A binder for this site on ClpS, the ATP-dependent Clp protease adapter protein from Mastigocoleus, faces a mixed chemical problem. Helices display acidic glutamates beside aromatic and aliphatic side chains. Burying the oily groups is favorable, but a carboxylate taken out of water needs polar partners in return.

The target sequence: MSVETIEKRSTSRKIAPRYRVLLHNDPFNSMEYVVQVLLTTVPSLTQPQAVSIMMEAHTSGVALVITCALEHAEFYSETLKENGLTSTIEPED

The starting antibody Fv, our first template: VH: EVQLVESGGGLVQPGGSLRLSCAASGFDFSDSSMSWVRQAPGKGPEWVANIFSLSGLAHYVDSVKGRFTISRDNAKNSLYLQMNSLRAEDTAVYYCARGLSSPRNKYYWGQGTLVTVSS VL: DIQMTQSPSSLSASVGDRVTVTCRASEFIFLVLNWYQQKPGKAPKVLIYAANKLQSGVPSRFSGSGSGTDFTLTISSLQPEDFATYYCQQLNPYPRTFGQGTKLEIK

Co-folded model of the target and the binder:
């Protein structure tokens, strides 16, 4: 087994897969409500970040909320959906 | 049509074990988080456990931790609850529930399966 | 754990009445709260999710309000089919917890 092969396997095991949490456009809820849910759900977001995310989802149809480990990403997306928002997750790459 | 059909309930003595099953159809099971909720006779519902669809991360009410295990088989569209070291207070109707809220995904509960823990 | 306390425990009302049921959380919860209706021998049915959003197929006479610790279910004009037991549930944080219920009886 080559040194390059060993490093690739070791590097892959060290790098936890990351997932994007996406917020989709919401024609049903107020912009203020969407911002409030984002701030409560993802504690690392600041108010300007949450406003920017909401505006991007509104104007472009989808916005990145955060990139994180699968367990956190799934928890955040599930919490957004429980609050009546539309959210998906996808692998970073 | 969404269907959740629970099975595996019955009469068991204290200290015994049961495995509950929930067969799901009519929706994409692999995209849904799933729960078990129980209701003892004459009492309100009690959430028991939840499991996420991708990570498989599970959460439990404290009274069942270490005794109950929630699991899922996405290929079989099935949810399970392994119940060990059963106690009289575990006597209840056990419901399988899908807990997503959105315009397309309704909260939906099955009709339940009765577990009776009695000498 | 968060305790959900409903009041009243039971009430009697007449068809056409406006009915209000309250649910108080022992700690601040945001809006991840559901209201359920349960009739004898049946599974609970979701009426309201996210504190104030009406579940598909539920009549508009049902409404929810509140945030933080104090939540209210209102039935604006009671119908014969509304006599049931009502529960609130908070869904985050874990463990998820239900209130003890409010039994609504015909006068």

Residues are numbered sequentially along each chain. Binder residues are marked heavy or light, and their partners belong to the target. Every structure and outcome here is computed, and none is a laboratory measurement.

## Candidate 1

Q: Will the target be bound less tightly after light F30Y/Y49F?

A: Yes, less tightly, the prediction says. Light Phe30, in CDR-L1, lies against target Gln36, Val37 and Thr40, whereas tyrosine keeps only Thr40, perhaps because its hydroxyl fits poorly. Light framework position 49 grazes Glu82 and Gly84 either way. Heavy Arg104 gains contact with Phe28, but light Asn92 loses its hydrogen bond to Thr79. The template stays.

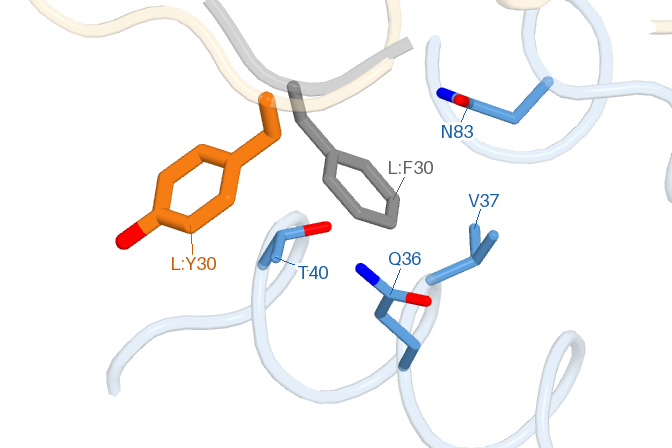
Light F30Y beside target Gln36, Val37 and Thr40, with the old side chain gray, the new one orange and target residues blue. Throughout, dashed lines are the polar contacts of just the one model drawn; the text goes by what most predictions agree on, which may be fewer bonds.

## Candidate 2

Q: Is this binder improved by heavy S53D?

A: It appears not; predicted binding worsens sharply. Heavy Ser53, in CDR-H2, hydrogen-bonds to target Glu74 through both backbone and side chain. With aspartate, no reliable complex emerges, plausibly because two negative charges now face each other.

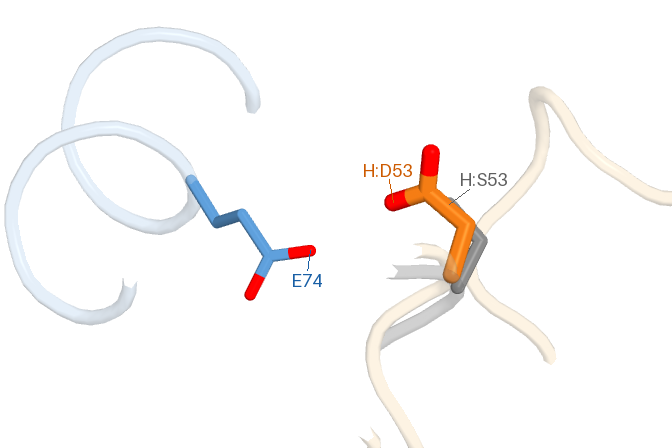
Heavy S53D beside target Glu74.

## Candidate 3

Q: Would ordering heavy F52V/L54W with light K53L/L91F give me a better binder than I have now?

A: No, a far worse one is predicted, with no dependable placement. Valine removes the heavy Phe52 ring that covers target Glu74, Phe75 and Glu78, while tryptophan adds bulk where heavy Leu54 meets Glu74 and Ile89. Leucine cannot supply light Lys53's hydrogen bond to Asn29, and light position 91 grows beside Glu82. Any of these could be responsible.

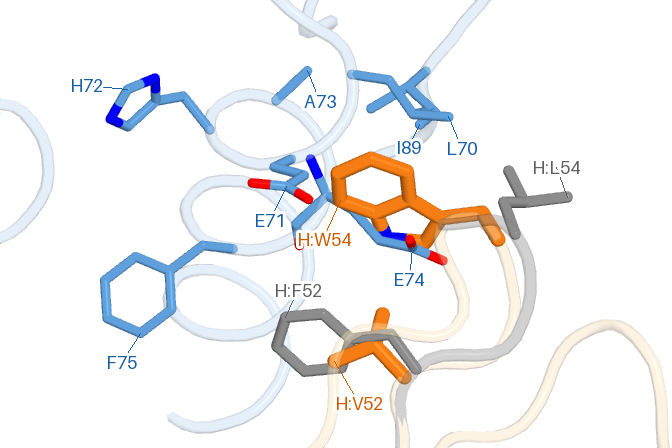
Heavy F52V/L54W, overlaid on the template's pose, near target Glu74, Phe75 and Ile89.

## Candidate 4

Q: What is the predicted binding consequence of light L31F/L91A/Y94N/R96Y?

A: Decline, and a steep one. Light Leu31 rests on target Tyr33, Leu91 skims Glu82, Tyr94 meets Phe75, and Arg96 forms a salt bridge with Glu82. The candidate gives up that aromatic pairing and the positive charge together. Its position on the target is uncertain, so no single cause stands out.

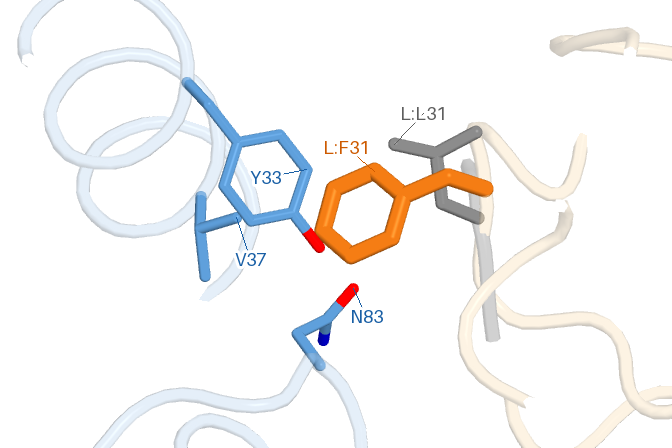
Light L31F, overlaid on the template's pose, near target Tyr33, Val37 and Asn83.

## Candidate 5

Q: Is light L31E/A50S harmful or helpful?

A: Very harmful, according to the prediction, which finds no convincing arrangement. Light Leu31 offers target Tyr33 a nonpolar surface, and light Ala50, in CDR-L2, sits against Asn83. Making both polar, and one acidic, may raise the cost of shedding water.

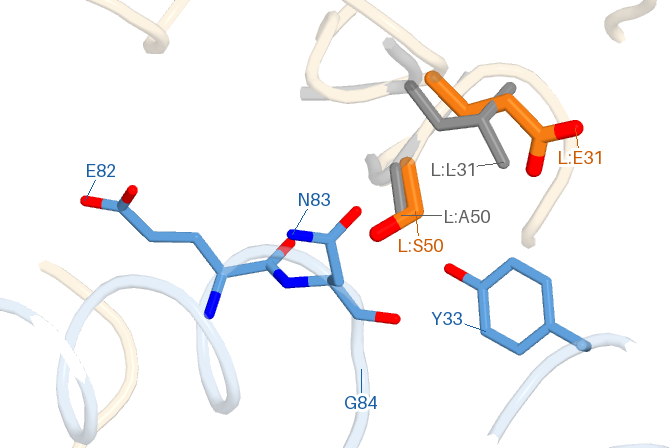
Light L31E/A50S, overlaid on the template's pose, near target Tyr33, Glu82 and Asn83.

## Candidate 6

Q: For heavy F52Y/S101W, in which direction does predicted binding move?

A: Downward, a long way, and the docking becomes unreliable. Heavy Phe52 gains a hydroxyl amid target Glu74, Phe75 and Glu78. Heavy Ser101, which only brushes Lys81 from CDR-H3, becomes much larger. Either could cause crowding.

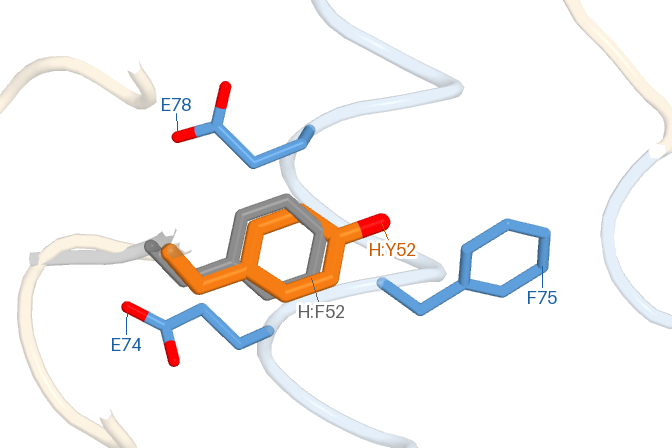
Heavy F52Y beside target Glu74, Phe75 and Glu78.

## Candidate 7

Q: Will the target be bound less tightly after heavy F52Y with light L91I/Y94Q/R96H?

A: Yes, much less tightly in the prediction, with no trustworthy pose. Besides the hydroxyl at heavy position 52, light position 91 changes its branching near target Glu82, and light Gln94 offers Phe75 no ring. Histidine, mostly neutral, is unlikely to reproduce light Arg96's salt bridge. The effect of F52Y itself remains unresolved.

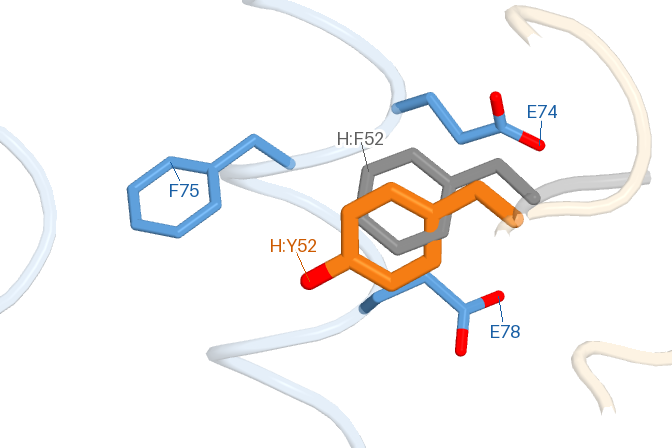
Heavy F52Y among target Glu74, Phe75 and Glu78.

## Candidate 8

Q: Is this binder improved by heavy S53R/L54H with light Y49Q/L91M?

A: It appears not; predicted binding falls greatly and no clear complex forms. Arginine might seem a natural partner for target Glu74, but heavy Ser53 and Leu54 approach it closely with their backbone, possibly leaving little room. Histidine also puts polarity near Ile89. Both light positions only graze the target near Glu82, yet their mutations cannot be excused.

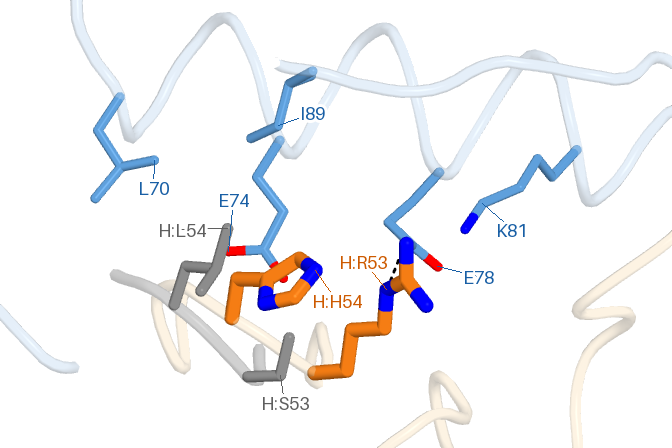
Heavy S53R/L54H near target Glu74, Glu78 and Ile89.

## Candidate 9

Q: Would ordering heavy S101W give me a better binder than I have now?

A: No, a much worse binder is expected. This mutation from candidate 6 is enough alone to leave the pose undefined. Serine's faint contact with target Lys81 evidently need not mean spare room: tryptophan may collide with the target or distort CDR-H3.

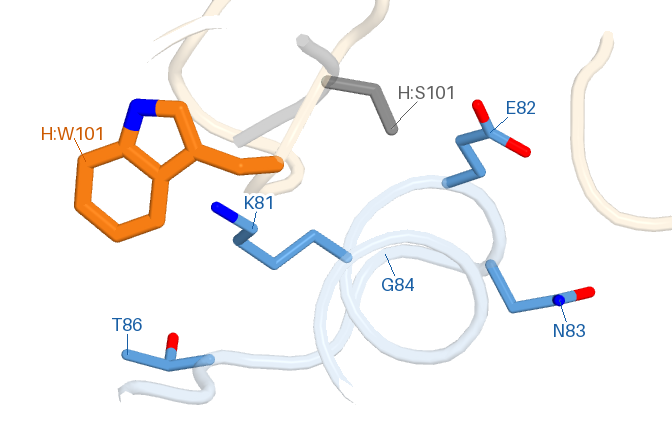
Heavy S101W near target Lys81, Glu82 and Thr86.

## Candidate 10

Q: What verdict describes the predicted binding consequence of light K53R/Y94Q?

A: Decline. It is large, and no credible placement remains. Light Lys53 hydrogen-bonds to target Asn29 and leans on Tyr33; arginine keeps the charge but changes the geometry. Glutamine removes light Tyr94's ring from Phe75. Either could matter.

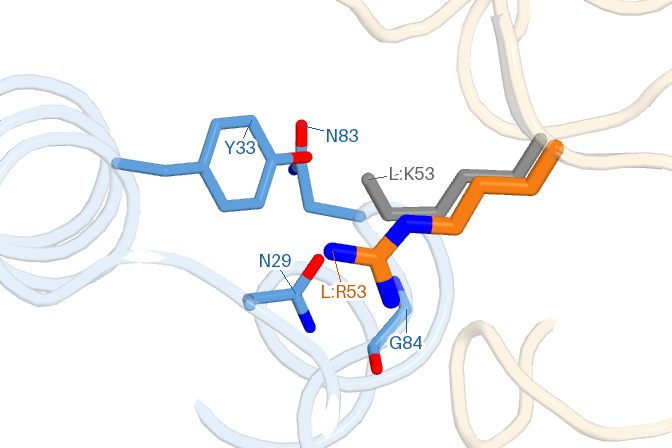
Light K53R, overlaid on the template's pose, near target Asn29 and Tyr33.

## Candidate 11

Q: Is light L31M harmful or helpful?

A: Helpful, the prediction suggests. Methionine lies against target Tyr33 as leucine does, but its flexible, unbranched chain may let neighbors settle. Light Phe30 now reaches Tyr33, light Asn92 meets Phe75 and heavy Pro103 meets Thr86, although light Lys53 leaves Tyr33. This candidate becomes the template.

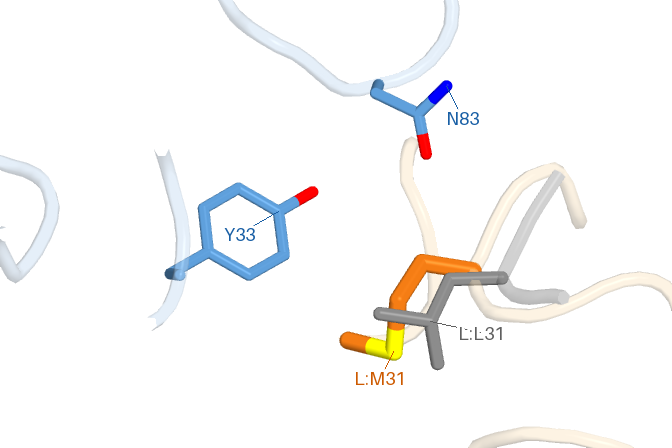
Light L31M beside target Tyr33 and Asn83.

## Candidate 12

Q: For light Y94F, which way does predicted binding go?

A: Downward, and steeply. Both rings contact target Phe75 from CDR-L3, so the contacts do not explain the loss. The tyrosine hydroxyl seems to matter in some other way, and the template keeps it.

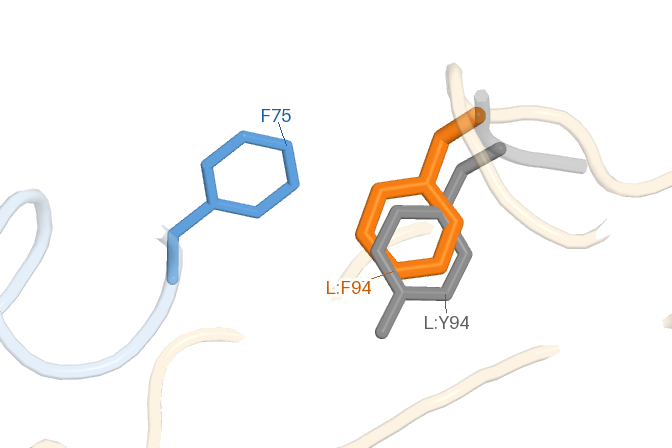
Light Y94F beside target Phe75.

## Candidate 13

Q: Will the target be bound less tightly after heavy S102N with light F30L?

A: No, more tightly, as modelled. Heavy Ser102 has no lasting contact, whereas the longer asparagine brushes target Lys81, Thr86, Ser87 and Thr88. Light Leu30 keeps the template's contacts with Tyr33, Gln36 and Val37 and adds Thr40, suggesting that a branched aliphatic group suits this helix. Credit cannot be divided, and both mutations enter the template.

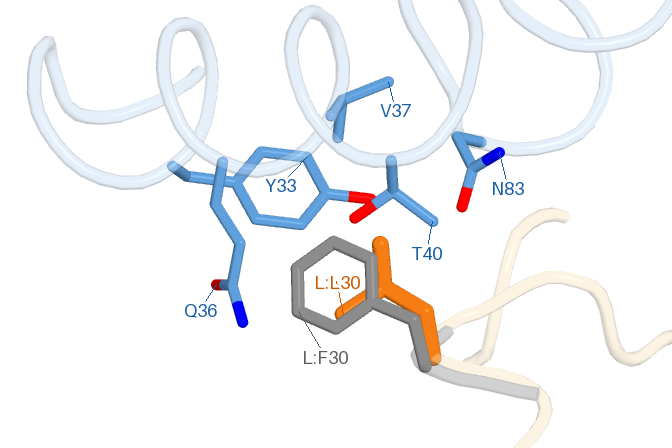
Light F30L beside target Tyr33, Gln36, Val37 and Thr40.

## Candidate 14

Q: Is this binder improved by heavy S101P with light L30P?

A: It appears not; predicted binding drops severely, leaving the pose in doubt. Proline restricts the backbone and removes its amide hydrogen. That may reshape the loop near target Lys81, or the one holding light Leu30 against the Tyr33 helix.

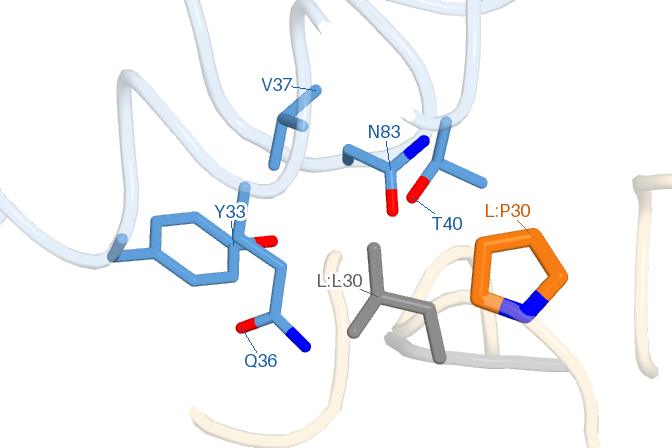
Light L30P, overlaid on the template's pose, near target Tyr33, Val37 and Thr40.

## Candidate 15

Q: Would ordering heavy F52S/G56S with light L30A/M31F give me a better binder than I have now?

A: No, a far worse one is predicted, in a shifted pose. Heavy Ser52 and Ser56 hydrogen-bond to target Glu74, but position 52 gives up Phe75 and Glu78, heavy Ser53 loses a hydrogen bond to Glu74, and heavy Leu54 and Ser55 leave Leu70. Light Ala30 merely skims Thr40.

There are other gains: heavy Ser56 meets Leu70 and Glu71, heavy Leu57 meets Phe75, light Phe31 adds Gln36, and light Lys53 regains Tyr33. These apparently cannot repay what is lost.

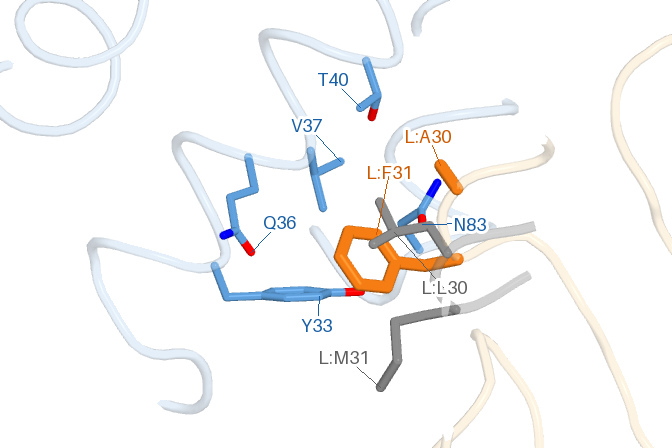
Light L30A/M31F near target Tyr33, Gln36 and Thr40.

## Candidate 16

Q: What is the predicted binding consequence of heavy S33N with light R96K?

A: None, or nearly so. Heavy Ser33, in CDR-H1, hydrogen-bonds to target Glu78, while asparagine only grazes Glu74 and Glu78. Light Lys96 extends the salt bridging from Glu82 to Glu78, and light Tyr94 gains a hydrogen bond to Glu78. However, heavy Leu54 loses side-on packing with Glu74, and light Asn92 loses a hydrogen bond to Glu82. The exchanges seem to cancel, and the template stays.

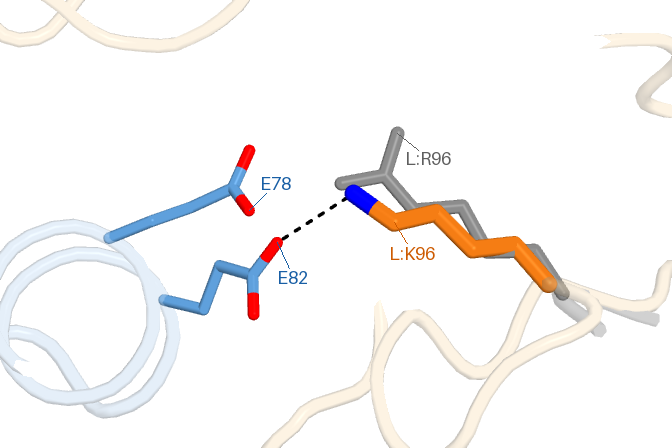
Light R96K beside target Glu78 and Glu82.

## Candidate 17

Q: Is light N92F harmful or helpful?

A: Strongly harmful in the prediction, with no reliable docking. Light Asn92 hydrogen-bonds to target Thr79 and Glu82. Phenylalanine might look attractive beside Phe75, but it cannot form these bonds and probably crowds their polar groups.

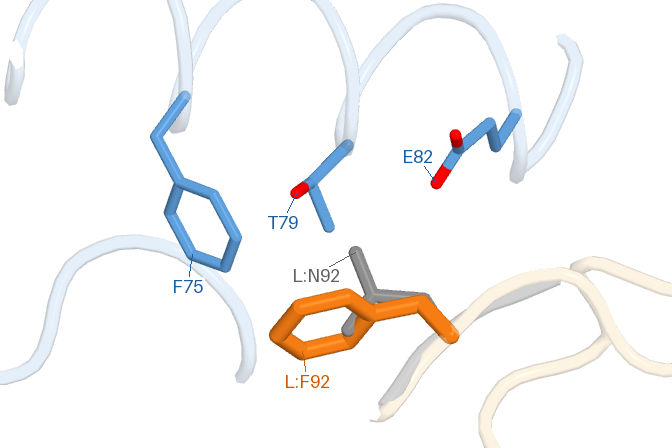
Light N92F, overlaid on the template's pose, near target Phe75, Thr79 and Glu82.

## Candidate 18

Q: For heavy S33Q/S53A with light V32T/R96S, in which direction does predicted binding move?

A: Upward: it improves. Heavy Gln33 retains the hydrogen bond to target Glu78, heavy Ala53 keeps its backbone bond to Glu74, and heavy Leu54 gains contact with Ile89. Light Thr32 rests on Glu82 as valine does, with added polarity that may suit a carboxylate. Light Ser96 has no persistent contact, so the salt bridge is dispensable here, as is the hydroxyl at heavy position 53. No mutation earns separate credit; all enter the template.

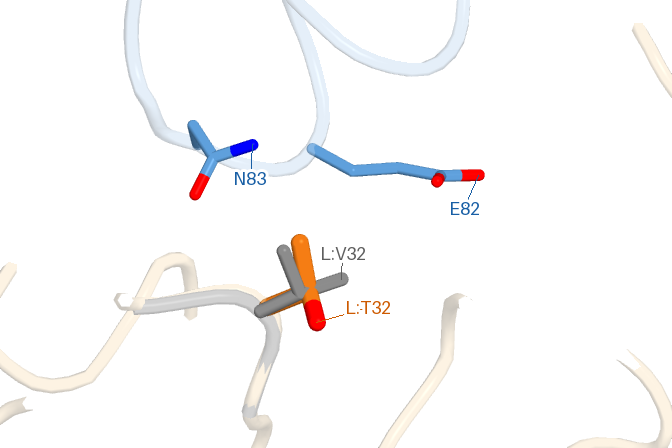
Light V32T beside target Glu82 and Asn83.

## What the target wants

The best design is candidate 18, carrying heavy S33Q/S53A/S102N and light F30L/L31M/V32T/R96S. Its predicted binding is far better than the start's, and its interface is modelled with confidence.

Its sequence: VH: EVQLVESGGGLVQPGGSLRLSCAASGFDFSDSQMSWVRQAPGKGPEWVANIFALSGLAHYVDSVKGRFTISRDNAKNSLYLQMNSLRAEDTAVYYCARGLSNPRNKYYWGQGTLVTVSS VL: DIQMTQSPSSLSASVGDRVTVTCRASEFILMTLNWYQQKPGKAPKVLIYAANKLQSGVPSRFSGSGSGTDFTLTISSLQPEDFATYYCQQLNPYPSTFGQGTKLEIK

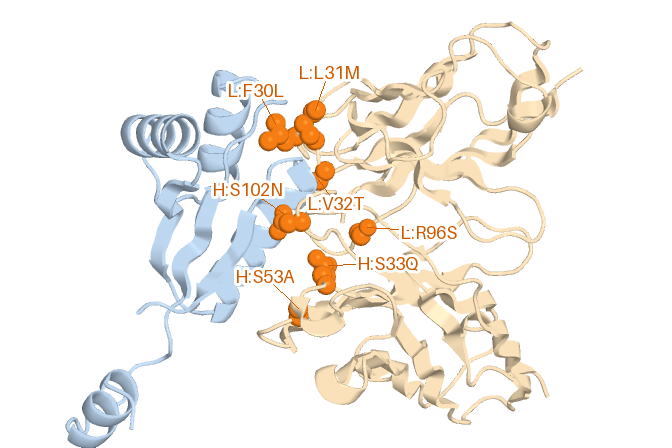
The final complex, with the target pale blue, the binder pale orange and side chains that differ from the start as orange spheres.

The predictions favor meeting the glutamates with neutral hydrogen-bond donors. The backbone of heavy Ala53, Leu54 and Ser55 holds target Glu74, helped by the Ser55 hydroxyl. Heavy Gln33 serves Glu78, and light Asn92 serves Thr79 and Glu82. At the edges, heavy Leu100 bonds through its backbone to Lys81, heavy Asn102 reaches the backbone of Ser87, and light Lys53 bonds to Asn29.

They also favor fitted nonpolar surfaces: heavy Phe52 and light Tyr94, hydroxyl intact, against target Phe75; heavy Leu54 against Leu70 and Ile89; and flexible light Met31 with aliphatic Leu30 along the Tyr33 helix.

The clearest things to avoid, each tested alone, are an acid at heavy position 53, tryptophan at heavy 101, and phenylalanine at light 92 or 94. Loop prolines and replacements for heavy Phe52 also fare badly in the predictions, though they appear only alongside other mutations.